Side chains at a nanobody interface with a DUF6683 protein

The surface this nanobody covers is made of helices and an adjoining loop, with leucines, an isoleucine and tyrosines lying among polar and acidic side chains. It belongs to a DUF6683 family protein from Halomonas desiderata, and the sequence may represent just one domain. Every structure and outcome here is computed, and none comes from a binding measurement.

Target sequence: MASQFDELLRYNQMDPTDLADALTAYTVVMWLVANDRLDGQSDPARLKAVSEQIGPQFRAAPELRSLSPEQRAAEYERVAAMSLYGIAAYTAFEQKGDRSAKAELQAAAQESMQRVGWDLAALDITHRGFKPRR

Starting nanobody: EVQLVESGGGLVQAGGSLRLSCVASGIIVSKNTMAWYRQPPGNERDWVATIYQDSTIYADSVKGRFTVSRDNAKNTLYLQMNSLEPEDTATYYCWDLKNKIWGQGTLVTVSS

Predicted starting complex, target first:
Amino acid sequence: MASQFDELLRYNQMDPTDLADALTAYTVVMWLVANDRLDGQSDPARLKAVSEQIGPQFRAAPELRSLSPEQRAAEYERVAAMSLYGIAAYTAFEQKGDRSAKAELQAAAQESMQRVGWDLAALDITHRGFKPRR
Amino acid sequence: EVQLVESGGGLVQAGGSLRLSCVASGIIVSKNTMAWYRQPPGNERDWVATIYQDSTIYADSVKGRFTVSRDNAKNTLYLQMNSLEPEDTATYYCWDLKNKIWGQGTLVTVSS
């Protein structure tokens, strides 16, 4: 059975066998959740720009390069699960009007990215990738 | 104006199948994040599935039995429901995330 996350990656012309692409897609999903942007399609040119901006950083990261094949597969599954959960939970909380639960989800998305140096609330996705929000 | 109209509900015996339709106007189904929900009699609405960029995420209770699809030419979202059980009895709604709008729902009754 093909992973639902694999389909998401292929839709965006990303490689489901590439952990860097998986991490890129996860980062974008967290940004969409944190900024209330899950309501429409992403611009392919902007997603490509983000991939070109941050993908090489993931591929070069020593902590990712040192993973065994088993560890890489586990990380992929964790990233996939977190991405799909974020999408499903966001839409459920929006449907219910559960602002408190949505805010907690958004805070969790923000916190997970700040540990790697990214303030999702301060960034926009542009034709040149992530840029500081004006 | 945005409208969503569900149809295809009815009475079906356990183990049976139904295909629900959600015809949209005022939005483009292929571009929007959309979802199916259901409201069992006397209960809160439950999430069934969300479609995002042609990837569909399902609630555990329906995974493997229900399938979401789109027909972009008809601007229609579908829910194919197989192996129906009495617990699937509910009014089914489609929902559009961008406009936060519901259809009027279609009743599915699964008899034992």

Numbering runs sequentially along each chain, without an antibody scheme. All substitutions are in the nanobody, and target residues are marked as such. Each design is compared with the parent, the best design up to that point.

What does Leu97Phe do in CDR3? The design ranks far worse, and the model finds no reliable binding arrangement. Leu97 rests against target Leu38, Asp39, Tyr90 and Glu94. Phenylalanine is also hydrophobic, but its larger, rigid ring may not fit that space.

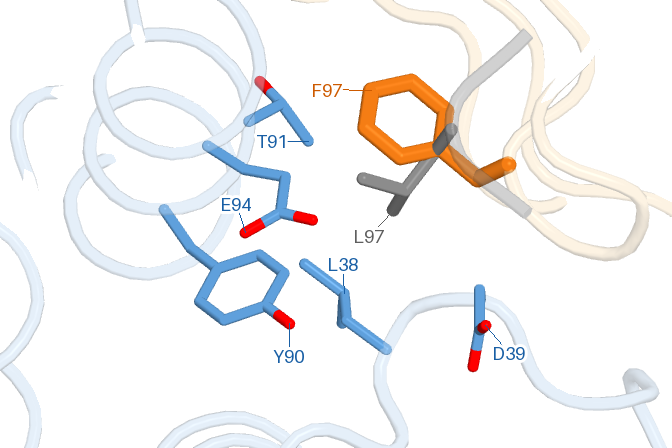
Leu97Phe beside target Leu38, Asp39, Tyr90, Thr91 and Glu94, with the old side chain gray, the new one orange and target residues blue. These views use one predicted model apiece and draw its polar contacts as dashes; the text counts only contacts that most of the models share.

How does Tyr52Glu with Leu97Ile fare? Binding becomes far less likely, by the model, with no convincing complex. Tyr52 in CDR2 lies on target Leu8, Leu38 and Ile87, an oily patch probably unsuited to a charge. Isoleucine also moves the branch point at 97, so either change could be responsible.

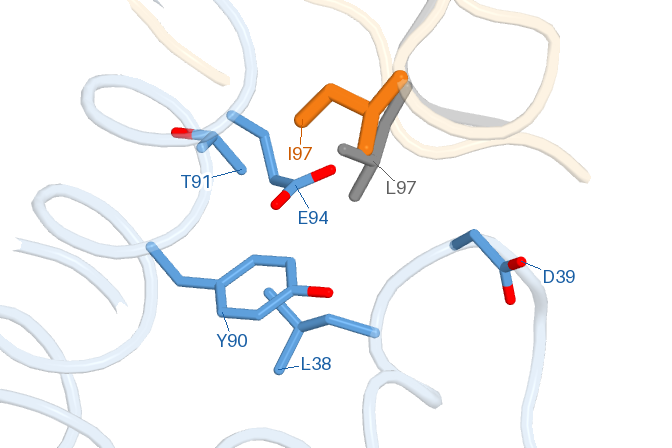
Leu97Ile, laid onto the parent's pose, near target Leu38, Asp39, Tyr90 and Glu94.

What follows from Thr33His in CDR1? It is predicted to be severely damaging, leaving the nanobody's placement uncertain. Thr33 hydrogen bonds to the backbone of target Leu38. Histidine can form such bonds too, but its ring probably needs more room this close to the main chain.

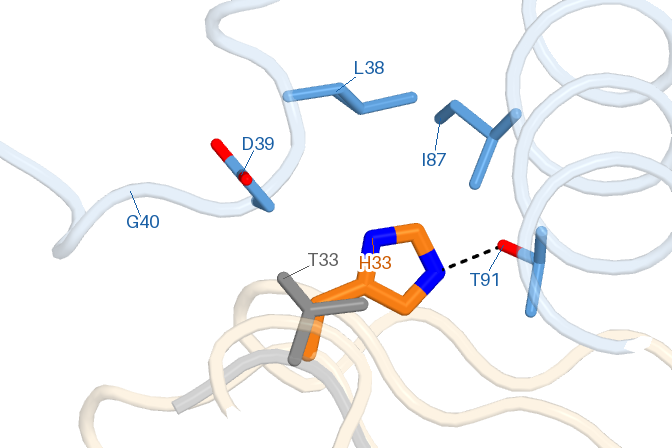
Thr33His with target Leu38, Asp39, Gly40, Ile87 and Thr91.

What happens with Asp54Tyr and Thr56Gly in CDR2? Predicted affinity increases, and this design becomes the parent. Tyr54 sits against target Tyr11, as aspartate did, while Gly56 only grazes target Gln4, giving up Thr56's backbone hydrogen bond. Ser55 gains a bond to the backbone of target Leu8, though Tyr37 and Thr50 lose theirs to target Thr91. Removing a charge or loosening the loop might help, but the effects cannot be separated.

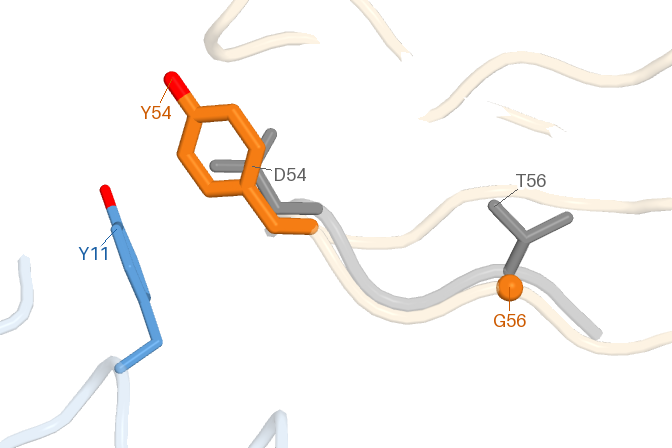
Asp54Tyr and Thr56Gly, shown with target Tyr11.

How does Ser55Ala compare? It ranks worse. Alanine still touches target Gln4 and Leu8 but lacks serine's hydrogen bonds to their backbone. Although Gly56 picks up a backbone bond to target Gln4, the missing hydroxyl appears to matter more.

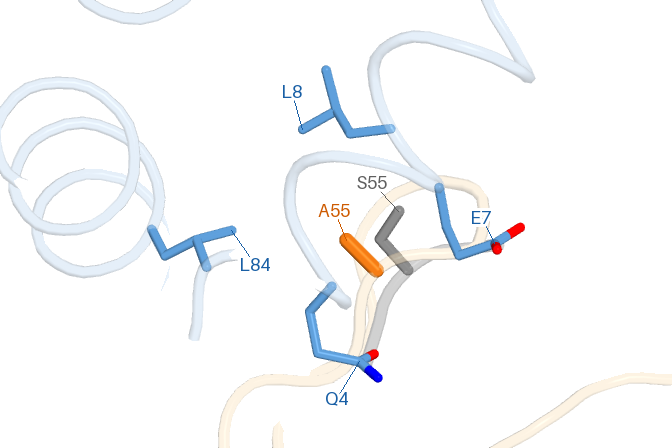
Ser55Ala among target Gln4, Glu7, Leu8 and Leu84.

What comes of Asn32Asp with Tyr54Asn? The pair is predicted to be advantageous, and both carry forward in the new parent. In CDR1, Asn32 hardly reaches target Gln41, whereas Asp32 hydrogen bonds to it. Asn54 stays against target Tyr11, and Gln53 gains a bond to target Ser42. The added polar contacts with the target loop plausibly help, though neither substitution is tested alone.

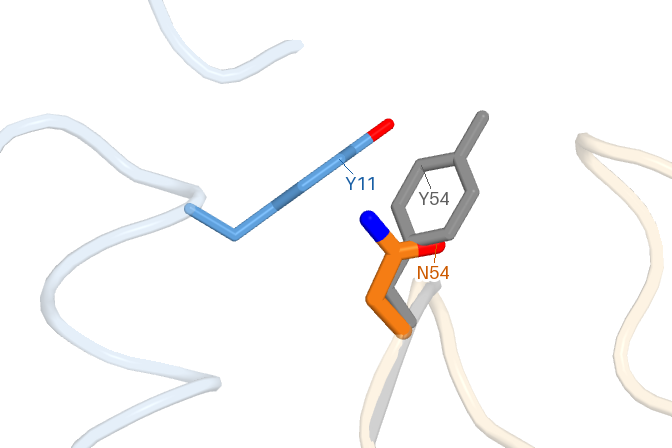
Tyr54Asn next to target Tyr11.

Where does Thr33Ile with Gln53Ser lead? The design ranks far worse and has no dependable pose. Isoleucine lacks the hydroxyl that Thr33 offers the backbone of target Leu38. Serine is probably too short to replace Gln53, which lies on target Tyr11 and hydrogen bonds to target Asn12 and Ser42. Either loss could explain the result.

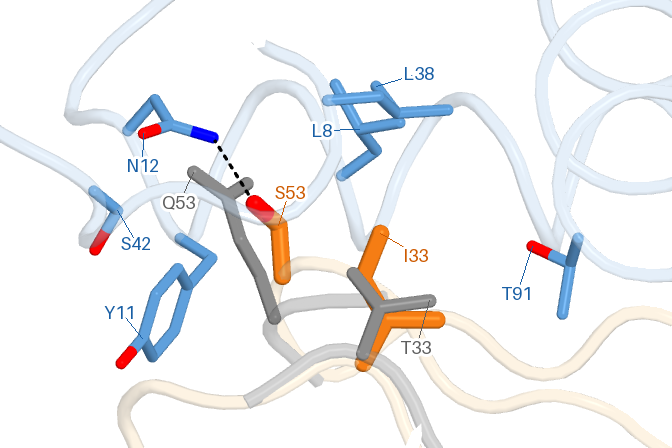
Gln53Ser and Thr33Ile with target Tyr11, Asn12, Leu38 and Ser42.

What is the effect of Asp32Leu and Ser55Leu? Predicted affinity decreases sharply. Leu32 loses the hydrogen bond to target Gln41 and merely brushes target Asp39. Leu55 contacts target Gln4, Leu8 and Leu84 but cannot reproduce serine's bonds to the backbone. New hydrophobic contact, and a main-chain bond between Lys31 and target Gln41, apparently fail to compensate.

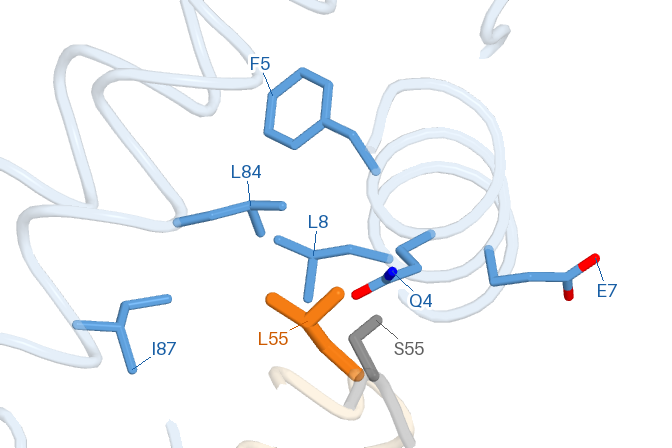
Ser55Leu near target Gln4, Leu8, Leu84 and Ile87.

What about Ile28Val with Trp95Ser? By the model, this nanobody is much less likely to bind. Neither residue at CDR1 position 28 keeps contact with the target. Trp95 in CDR3 spreads across target Thr91, Glu94 and Gln95, while serine makes no lasting contact, and Leu97 also loses touch with target Leu38 and Glu94. Removing the broad ring is the likelier cause.

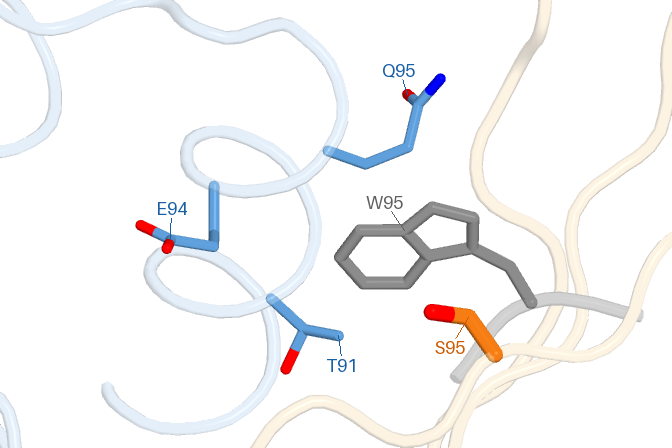
Trp95Ser opposite target Thr91, Glu94 and Gln95.

How do Asn54Thr and Ser55Tyr rank together? They rank far worse, and no trustworthy complex emerges. Threonine alters the contact with target Tyr11, while tyrosine puts a large ring where serine bonds to the backbone of target Gln4 and Leu8. Crowding at 55 is plausible but unproven.

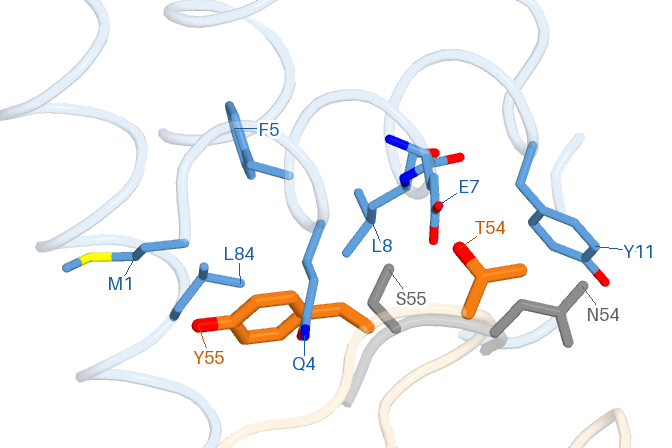
Ser55Tyr and Asn54Thr with target Gln4, Glu7, Leu8 and Tyr11.

What do Ile28Leu and Leu97Asn bring? The combination is predicted to be strongly damaging. Position 28 still has no stable target contact. Asn97 hydrogen bonds to target Asp39 and touches target Thr91, but gives up leucine's packing on target Leu38, Tyr90 and Glu94. Thr33 loses its bond to the target backbone, and Trp95 some of its packing, suggesting that leucine supports its neighbours too.

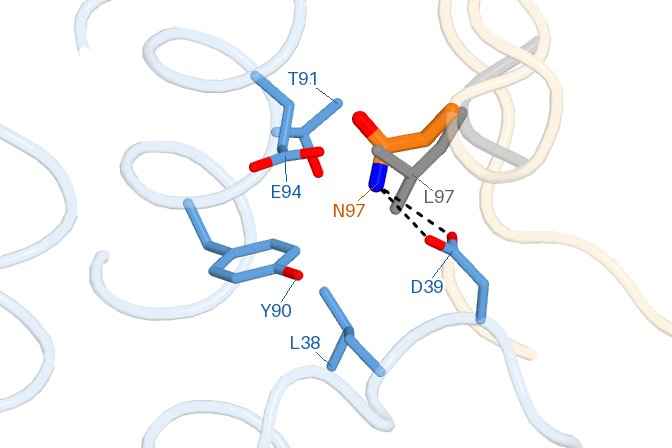
Leu97Asn among target Leu38, Asp39, Tyr90, Thr91 and Glu94.

What results from Thr33Pro with Gly56Lys? Predicted affinity decreases. Proline only skims target Leu38 and Asp39, without threonine's hydrogen bond, while Lys56 keeps the backbone bond that Gly56 makes to target Gln4 in this parent. Tyr37 and Thr50 regain bonds to target Thr91, and Lys100 forms a salt bridge with target Asp39. These gains seem not to offset the loss at 33, though lysine may contribute to the decline.

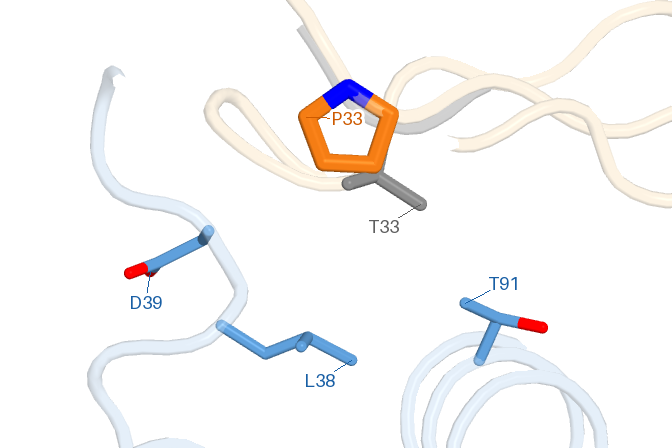
Thr33Pro beside target Leu38, Asp39 and Thr91.

How does Leu97Phe behave in the present parent? It ranks far worse here too, without a well-defined pose. Leucine's contacts with target Leu38, Asp39, Tyr90 and Glu94 are the same as before, and the repeated result suggests a local limit on size or shape.

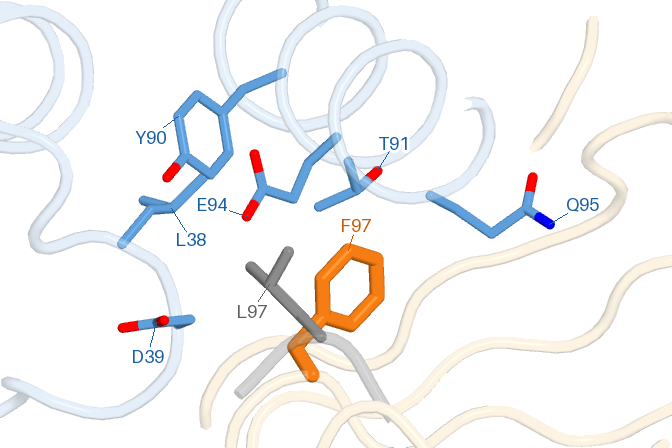
Leu97Phe with target Leu38, Asp39, Tyr90, Glu94 and Gln95.

What does the model make of Ile28Phe with Tyr52Phe? It rates the design less likely to bind. Phe52 retains tyrosine's packing on target Leu8, Leu38 and Ile87, Phe28 makes no persistent contact, and Gln53 adds contact with target Leu8. The contacts do not explain the drop.

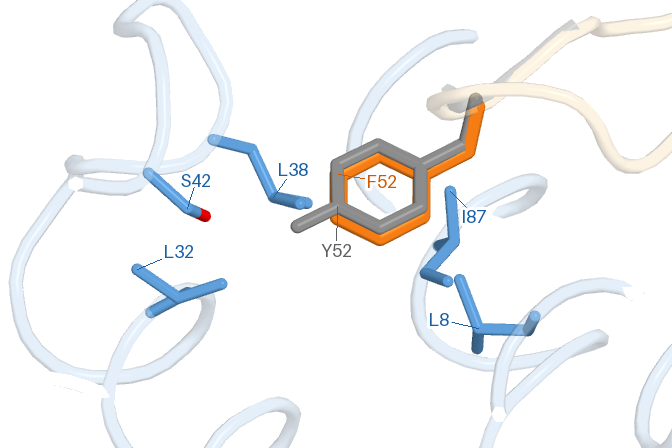
Tyr52Phe with target Leu8, Leu32, Leu38, Ser42 and Ile87.

What happens when Ile28Phe accompanies Thr33Glu? Predicted affinity decreases steeply, and the binding arrangement becomes uncertain. The previous design holds its pose with Phe28, which casts suspicion on Glu33. Glutamate is longer than threonine and, when charged, cannot donate a hydrogen bond to the backbone of target Leu38.

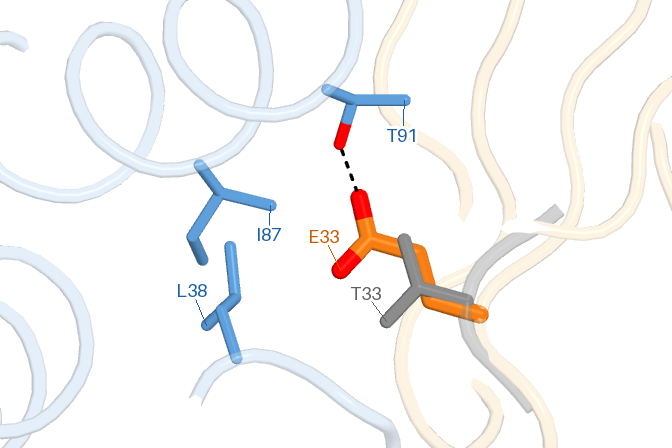
Thr33Glu near target Leu38, Ile87 and Thr91.

How does Asn54Tyr with Ile57Phe turn out? The design ranks far worse, with no reliable placement. An earlier parent accommodates Tyr54 against target Tyr11, so Phe57 is the stronger suspect. In this parent Ile57, in CDR2, nestles against target Leu84 and Ala88, where a ring may be too bulky.

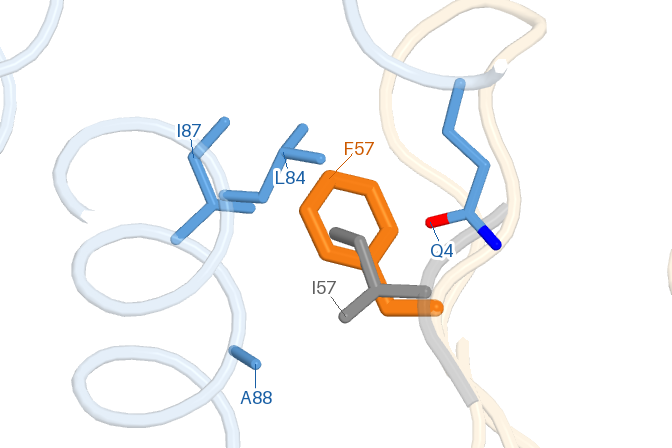
Ile57Phe beside target Gln4, Leu84, Ile87 and Ala88.

What do Ala35Phe and Leu97Ile do together? They are predicted to be very damaging, and the model settles on no credible complex. Ala35 in CDR1 has no consistent target contact, but a ring there could crowd the nanobody's own side chains. Isoleucine may fit less well than leucine between target Leu38 and Tyr90, though it is never tested alone.

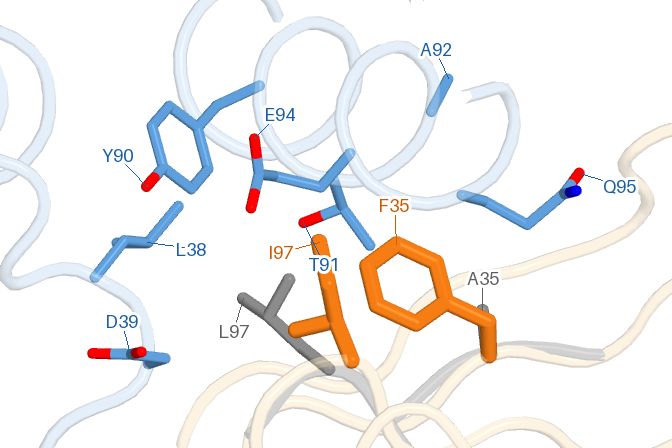
Leu97Ile and Ala35Phe, laid onto the parent's pose, with target Leu38, Tyr90, Thr91 and Glu94.

What is the outcome of Lys31Thr in CDR1? It ranks better and is kept. Lysine lies against target Gln41, which threonine scarcely touches, so the direct contacts do not account for the gain. A shorter, uncharged side chain may let the loop settle differently.

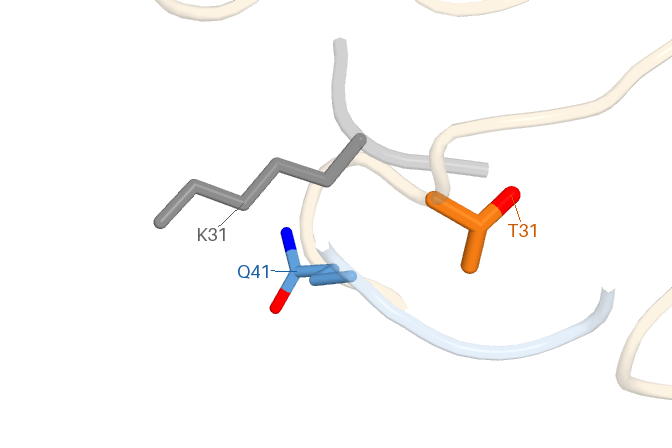
Lys31Thr beside target Gln41.

That design is the best overall. It carries Lys31Thr, Asn32Asp, Asp54Asn and Thr56Gly, ranks far better than the start and has a confidently predicted interface. In it, the backbone of Ser30 hydrogen bonds to target Gln41, and Asp32 bonds to target Ser42.

Final nanobody: EVQLVESGGGLVQAGGSLRLSCVASGIIVSTDTMAWYRQPPGNERDWVATIYQNSGIYADSVKGRFTVSRDNAKNTLYLQMNSLEPEDTATYYCWDLKNKIWGQGTLVTVSS

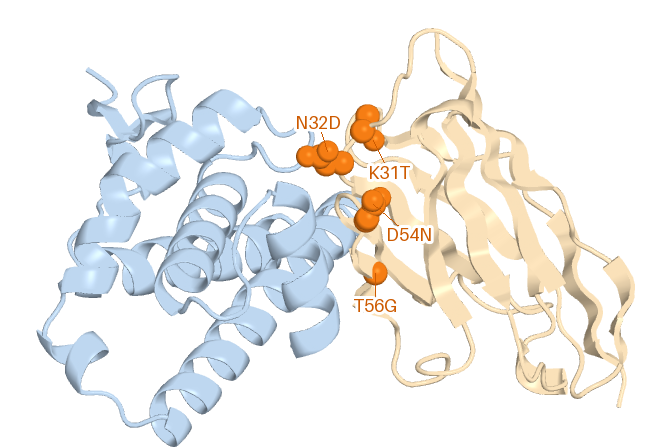
The final complex, with the target pale blue, the nanobody pale orange and side chains that differ from the start as orange spheres.

For this target, the predictions favor closely fitted hydrophobic side chains: Leu97 against target Leu38 and Tyr90, Trp95 across target Thr91, Glu94 and Gln95, Tyr52 on target Leu8, Leu38 and Ile87, and Ile57 by target Leu84 and Ala88. They also favor small hydroxyl-bearing residues, Thr33 and Ser55, that reach the target backbone. Asp32 and Gln53 supply polar partners for target Ser42, with Gln53 also reaching target Asn12. Lys100 pairs with target Glu94, though it is never varied. Threonine is preferred to lysine at 31, and position 54 accommodates varied side chains against target Tyr11.

The clearest things to avoid, by the model, are a ring at 33 or 97 and loss of the hydroxyl at 55. Paired substitutions also caution, less conclusively, against charge at 33 or 52, bulk at 35, 55 or 57, shortening 53 or 95, and replacing Leu97 with a polar residue.